# Fitting a minibinder to a TNase-like protein

How can a small protein grip a surface that mixes oily side chains with charges of both signs? It must cover the nonpolar groups while finding partners for the polar ones it takes away from water. That is the problem facing an 89-residue minibinder against a TNase-like domain-containing protein from Mesorhizobium. All structures and binding effects here are model predictions, and experiments might disagree.

Target sequence: MCRLILALAFMLTCGTVSAGEHWFANDGDTLWHNKEQVQLVGIDAPELLQGCFDAADKIWPCGRYARDHVRHLIASGDVSCIIEGKDRYDNDVGVCFVGSIDLGRDLVKHGLAVADKRAPRYLAEEREARIAKRNLWAGNFIDPGEYRRGRR

Starting binder: EELRASRERIRKALRDLDQLYRENGEEIEALGGDPLAEVDVNSSPSEYARSVAEVLRGAPALEAFLGQDPELKKKFEKAFERVERELDA

Backbone model:
């Protein structure tokens, strides 16, 4: 129990201002909350250190850009997720929102992730990004899944 | 043919660093910010991989984090050396 009498106690008071939820992103398709991870369903973002080519055939750090986009969104409001299942590594898989913004949809629409054809919920958003040549679609890139497996 | 194989080996080496950083990124960044913000646009896969390795190896946040965990430091050193070796090949 924290006491009110000591001015230094305010500097040492445990838990008085720290109660907020903490969400964090280390890449573009995984969120972390209190050491638990949620994979964003229906998308595949570039790996964190993956580079992509732009329209001028220059490499840009597309994995970091995808991560930063997610970080911007989760910093802008309260995050909520609807868990739909687990992946093969026992991680939660779900749809996450900041306010009314579906994070997976927003990434695919901005060309910062590809739509997963096996869980096809964002194919229209991907087509929009392709037509508008947004980010990933402005140049060439290795499919994130193939990048993880190492292409020949 | 030789160029494609070289690029694939470089990408494989980067995946090692990727995994290590992703597993520890929140803790690293708590010590000194986001080192990956310093990675620039480059003209080739080799130049990009070099930039990533140099930025991470030189990052004060990563150095501080690894100073707390000698076993993880050893893993990162191995991953950096693999990237550097493939760049020199």
């Amino acid at each position: 129990m924290c006491r009110l009498i000591l001015a230094l106690a305010f500097m040492l008071t445990c838990g008085t201002v720290s109660a907020g939820e903490h969400w964090f992103a280390n890449d573009g398709d995984t969120l972390w909350h209190n050491k638990e991870q949620v994979q964003l369903v229906g998308i595949d973002a570039p790996e964190l250190l993956q580079g992509c080519f732009d329209a001028a055939d220059k490499i840009w750090p597309c994995g970091r850009y995808a991560r930063d986009h997610v970080r911007h969104l989760i910093a802008s409001g309260d995050v909520s997720c609807i868990i739909e299942g687990k992946d093969r590594y026992d991680n939660d898989v779900g749809v996450c929102f900041v306010g009314s913004i579906d994070l997976g949809r927003d990434l695919v629409k901005h060309g910062l992730a590809v739509a997963d054809k096996r869980a096809p919920r964002y194919l229209a958003e991907e087509r929009e990004a392709r037509i508008a040549k947004r980010n990933l679609w402005a140049g060439n890139f290795i499919d994130p899944g193939e990048y993880r497996r190492g292409r020949r | 043919e030789e160029l494609r194989a070289s690029r694939e080996r470089i990408r494989k080496a980067l995946r090692d660093l990727d995994q290590l950083y992703r597993e520890n990124g929140e803790e690293i960044e708590a010590l000194g910010g986001d080192p990956l913000a310093e990675v620039d646009v480059n003209s080739s896969p080799s130049e990009y991989a070099r930039s990533v390795a140099e930025v991470l190896r030189g990052a004060p946040a990563l150095e501080a984090f690894l100073g707390q965990d000698p076993e993880l430091k050893k893993k990162f050193e191995k991953a950096f050396e693999r990237v550097e070796r493939e760049l020199d090949a």

Each variant changes the binder and is compared with the best design so far.

## L14F, R15Y and S44V

What do L14F and R15Y in helix 1 do alongside S44V in a loop? The modelled interface deteriorates sharply. Arg15 originally hydrogen-bonds to the backbone of target Tyr147 and Arg148, while Leu14 and Ser44 only graze the target. The aromatic rings may crowd the site, but no reliable binding arrangement emerges to confirm this.

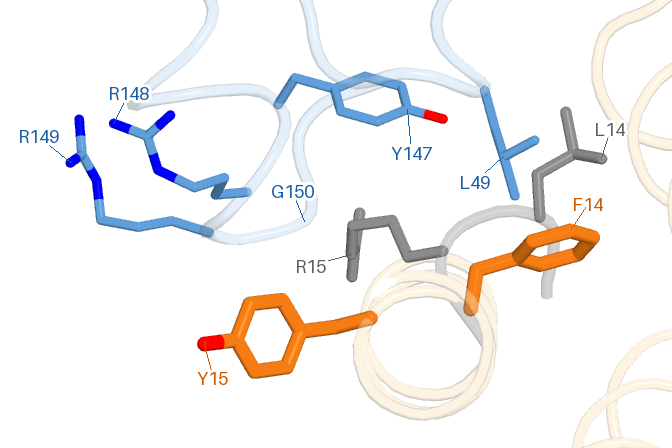
R15Y and L14F near target Leu49, Tyr147 and Arg148, with old side chains gray, new ones orange and target residues blue. Only one of the repeated predictions is pictured each time, with dashes for its possible hydrogen bonds; the text goes by what most predictions agree on, which may be fewer bonds.

## G25L, E26D and D34P

How does the binder take G25L and E26D in helix 1, with D34P in a loop? The combination is predicted to be strongly deleterious, and its placement is uncertain. Proline cannot replace Asp34's salt bridge to target Arg67, and aspartate shortens the side chain that reaches target His22. Neither change is isolated from G25L.

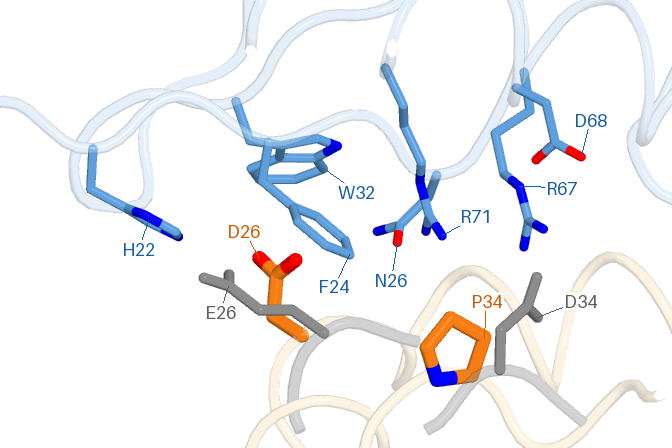
D34P and E26D, superimposed near target His22, Phe24 and Arg67.

## L56Y

What follows from L56Y in helix 2? The modelled interaction gets much weaker. Leu56 has no stable target contact, whereas tyrosine reaches target Leu49. Meanwhile, binder Arg22 loses contact with target Leu48, suggesting that the ring disturbs the existing fit.

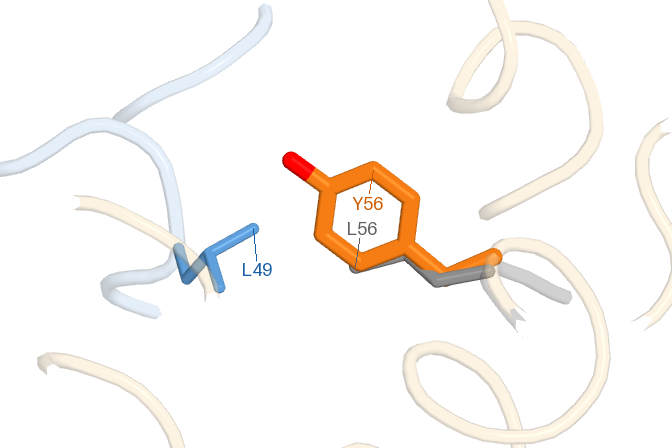
L56Y beside target Leu49.

## R11S, E26N and E29A

What is the effect of R11S, E26N and E29A, all in helix 1? The modelled interface deteriorates greatly. Alanine gives up Glu29's salt bridges to target Arg67 and Arg71, serine loses Arg11's contact with target Ile142, and asparagine drops Glu26's hydrogen bond to target His22. Binder Asp18 and Arg22 also leave target Leu48. Lost charge pairing is one plausible cause among several.

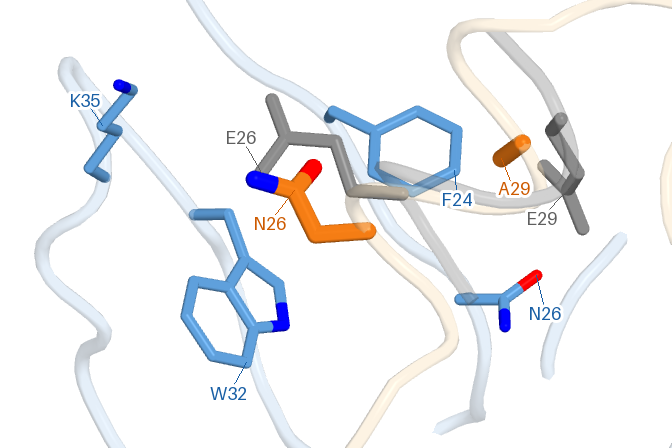
E26N and E29A, superimposed near target Phe24, Asn26 and Trp32.

## L14D, S44I and Y48M

What about L14D in helix 1, S44I in a loop and Y48M in helix 2? The modelled interaction gets far weaker, with no dependable placement. Binder Tyr48 lies against target Leu49, Gln50, Gly51, Ile59 and Pro61 and hydrogen-bonds to Leu49's backbone. Methionine has neither its ring nor its hydroxyl. A charge at position 14, near target Leu49, may also be costly.

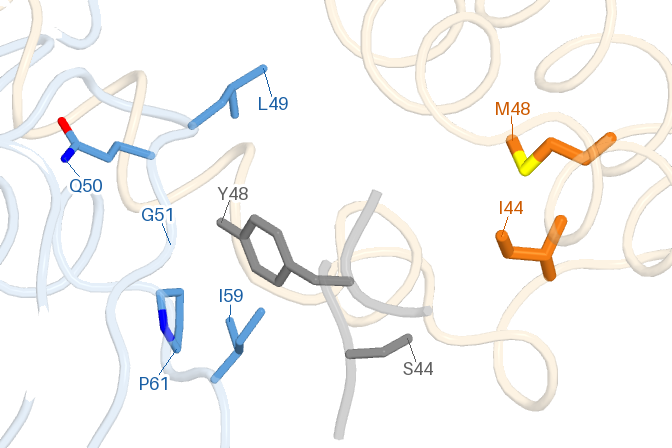
Y48M and S44I, superimposed near target Leu49, Ile59 and Pro61.

## D40G

What does the loop change D40G do? The modelled interface improves. Asp40 makes no lasting target contact, glycine merely brushes target Ile59 and Pro61, and binder Val41 loses contact with target Trp60. These contacts do not explain the gain, though glycine may let the loop bend more comfortably. D40G is carried forward.

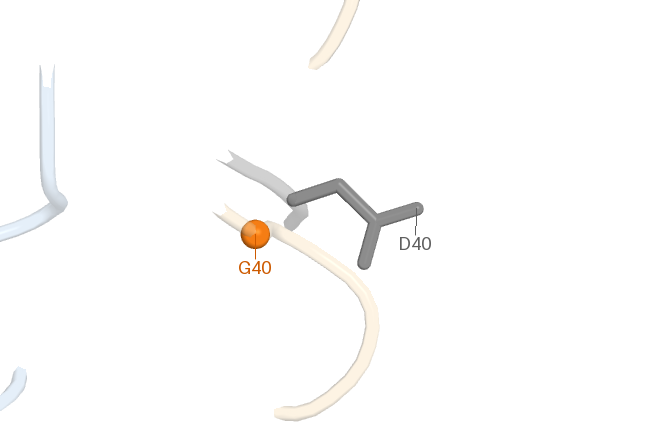
D40G, with no target residue near enough to draw.

## R11F, D18L and L36W

How do R11F and D18L in helix 1 fare with L36W in a loop? They are predicted to be highly deleterious. The binder shifts to a different site, with Phe11 against target Ser80, Ile82 and Phe97. Leucine cannot make Asp18's hydrogen bonds to the backbone of target Leu48 and Leu49, and tryptophan may not fit where Leu36 meets those same residues.

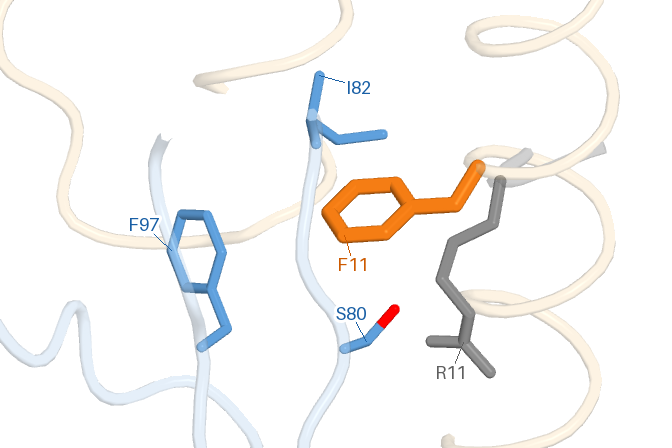
R11F, superimposed near target Ser80, Ile82 and Phe97.

## R4Q, Y21H and L36F

What comes of R4Q and Y21H in helix 1, plus L36F in the loop? The modelled interaction gets much weaker. Position 4 has no persistent contact before or after. Histidine only skims target Leu48, which Tyr21 covers, and binder Arg22 also loses it. Phe36 keeps both target leucines but no longer packs against target Arg64. Poorer nonpolar coverage may be responsible.

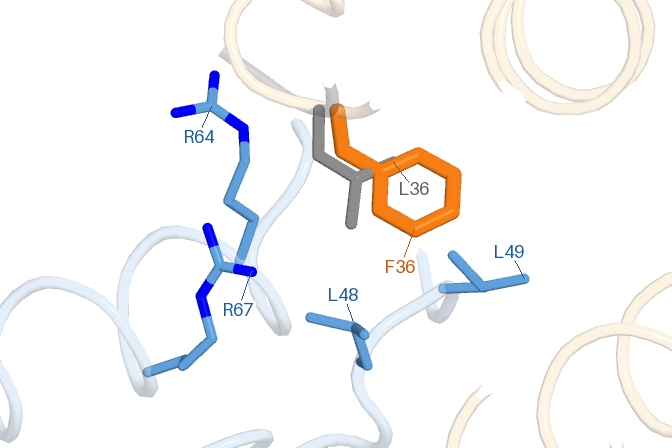
L36F near target Leu48, Leu49 and Arg64.

## D18E, R22K and G25E

What happens with D18E, R22K and G25E along helix 1? The modelled interaction gets stronger. Glu25 rests against target Phe24 and Asn26 and forms salt bridges with target Arg67 and Arg71, which glycine cannot do. Glu18 preserves the hydrogen bonds to the target's Leu48 and Leu49 backbone, despite the like charge of target Glu47 nearby. Lys22 keeps the salt bridge to target Asp27 but loses that to Glu47. The new charge pairing is a likely contributor, although no change is tested alone. All three are carried forward.

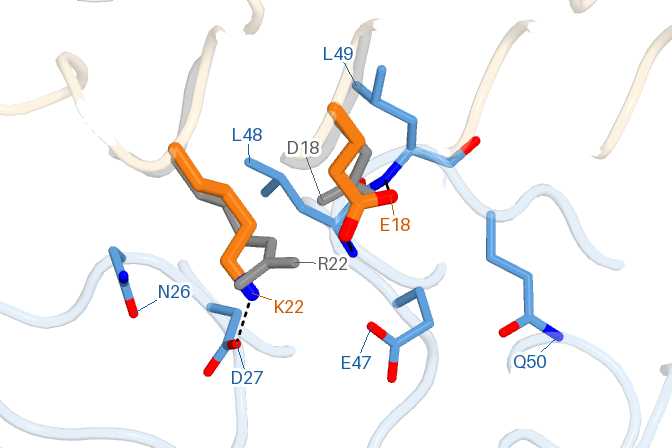
D18E and R22K near target Asp27, Glu47, Leu48 and Leu49.

## R11Y, E26M and N42D

How does the design respond to R11Y and E26M in helix 1, with N42D in a loop? The set is predicted to be neutral and is not kept. Tyr11 still meets target Ile142 and Tyr147, Met26 retains target Phe24, and Asp42 keeps the backbone hydrogen bond to target Ile59. Preserving these contacts seems sufficient.

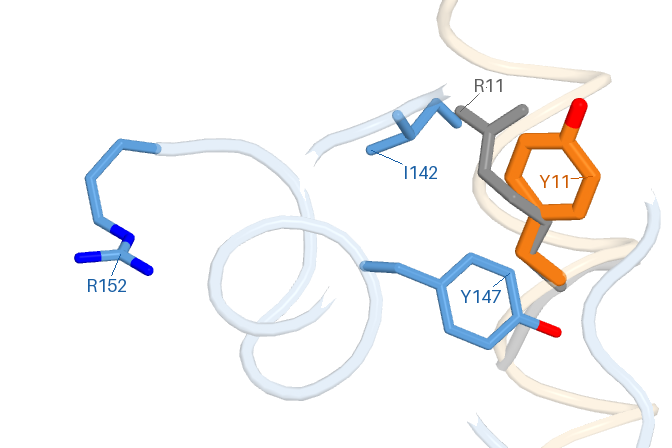
R11Y near target Ile142 and Tyr147.

## E8A

Does E8A, early in helix 1, matter? The modelled interface is essentially unchanged, so Glu8 stays. Alanine loses target Gly150 and only grazes target Arg152, suggesting that this edge contributes little.

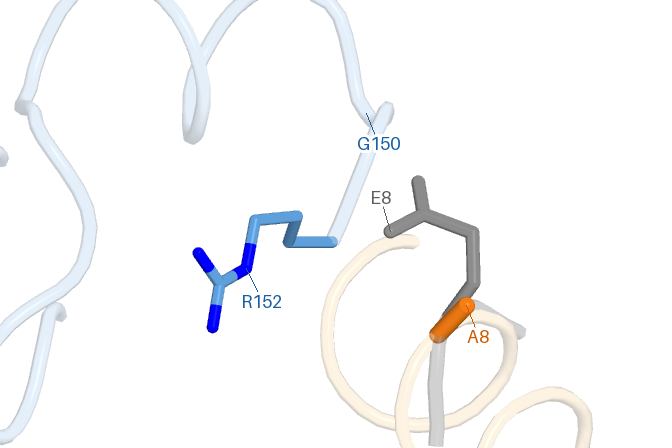
E8A near target Gly150 and Arg152.

## E26F

What does E26F do in helix 1? It is predicted to be neutral and is set aside. Phenylalanine keeps the contact with target Phe24 but cannot hydrogen-bond to target His22. As with methionine, that bond appears dispensable.

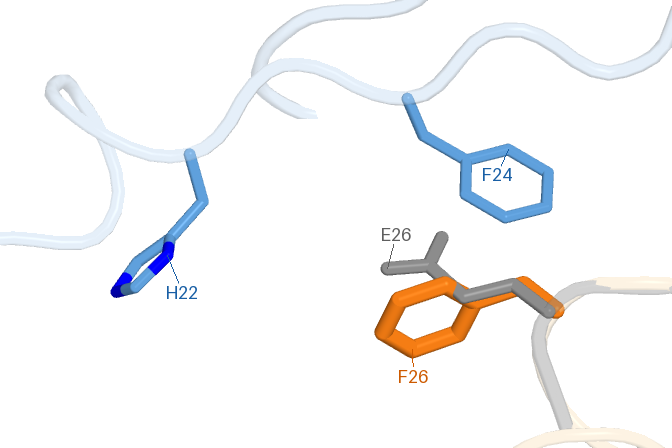
E26F beside target His22 and Phe24.

## E1Q

Does E1Q at the binder's amino terminus make a difference? The modelled interaction stays about the same, and Glu1 remains. Neither side chain contacts the target consistently.

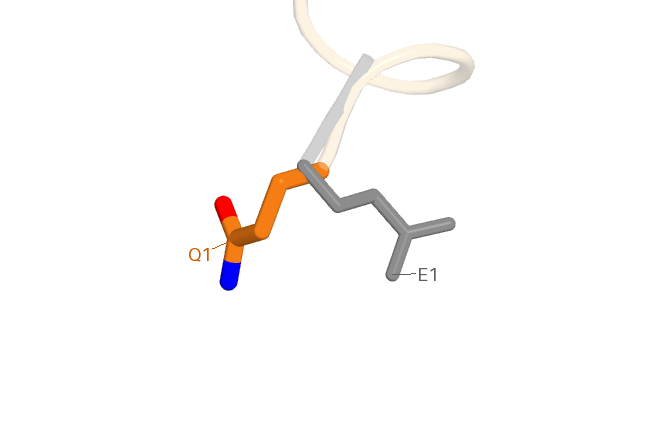
E1Q, with no target residue within drawing range.

## R15E, L31S and N42A

What results from R15E and L31S in helix 1, with N42A in the loop? The modelled interface holds roughly level, and the changes are dropped. Glu15 loses the hydrogen bond to target Tyr147's backbone, but binder Arg11 forms one, perhaps compensating. Position 31 stays clear of the target, and Ala42 keeps its bond to target Ile59, which needs only backbone atoms.

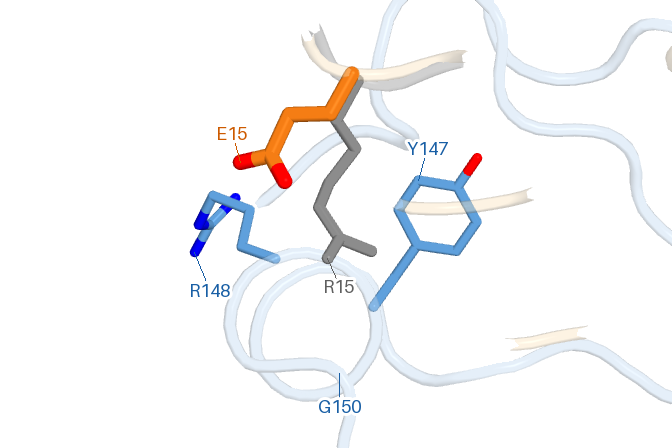
R15E near target Tyr147 and Arg148.

## V41I, S43D and L72A

How do the loop changes V41I and S43D fare with L72A in helix 4? They are predicted to be neutral and are not adopted. Ile41 touches target Lys58 and Trp60, as Val41 does in the best design so far, and position 72 makes no stable contact. Asp43 gains a salt bridge to Lys58, whose value may be offset by the cost of shedding water.

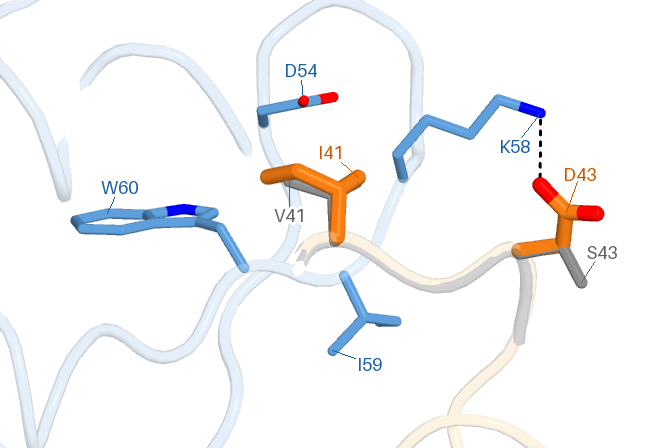
V41I and S43D near target Lys58 and Trp60.

## V41I

What does V41I do alone? The modelled interaction is about as strong as before, so valine stays. Both side chains meet target Lys58 and Trp60, and the extra carbon apparently adds little.

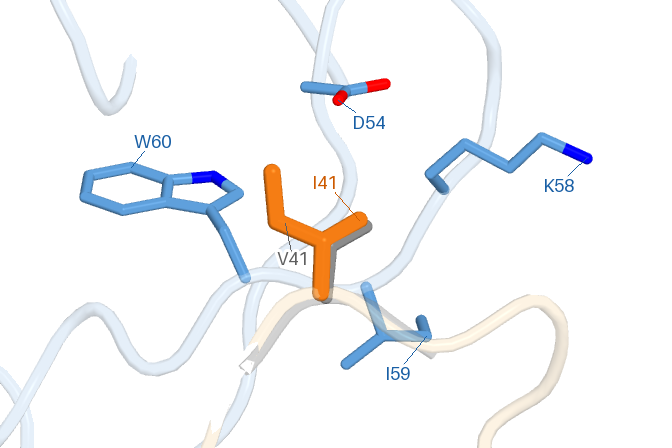
V41I beside target Lys58 and Trp60.

## What this target asks of a binder

The best design overall carries D18E, R22K, G25E and D40G. Its interface is predicted with confidence and improves on the starting model.

Final binder: EELRASRERIRKALRDLEQLYKENEEEIEALGGDPLAEVGVNSSPSEYARSVAEVLRGAPALEAFLGQDPELKKKFEKAFERVERELDA

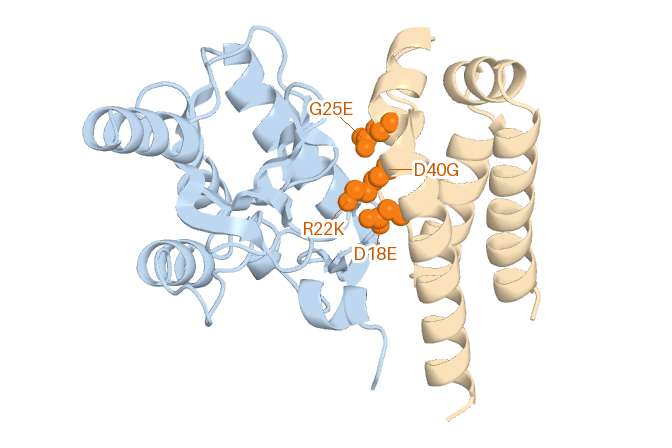
The final complex, with the target pale blue, the binder pale orange and side chains that differ from the start as orange spheres.

The predictions favor a close nonpolar fit around target Leu48 and Leu49, supplied by binder Leu17, Tyr21, Leu36, Tyr48 and Val52. Binder Glu18 and Tyr48 add hydrogen bonds to the target's backbone there. Alongside, the models favor acidic side chains at binder positions 25, 29 and 34 facing the target's Arg67 and Arg71 patch, Lys22 opposite target Asp27, and glycine at binder position 40.

Binder positions 1, 8, 26, 41 and 42 tolerate some substitution, and position 11 accepts arginine or tyrosine against target Ile142 and Tyr147.

The predictions argue against tyrosine at binder position 56. They also caution against enlarging Leu36, replacing Tyr21 or Tyr48, and removing the acids at 18, 29 or 34, although each of these warnings rests on variants with several changes.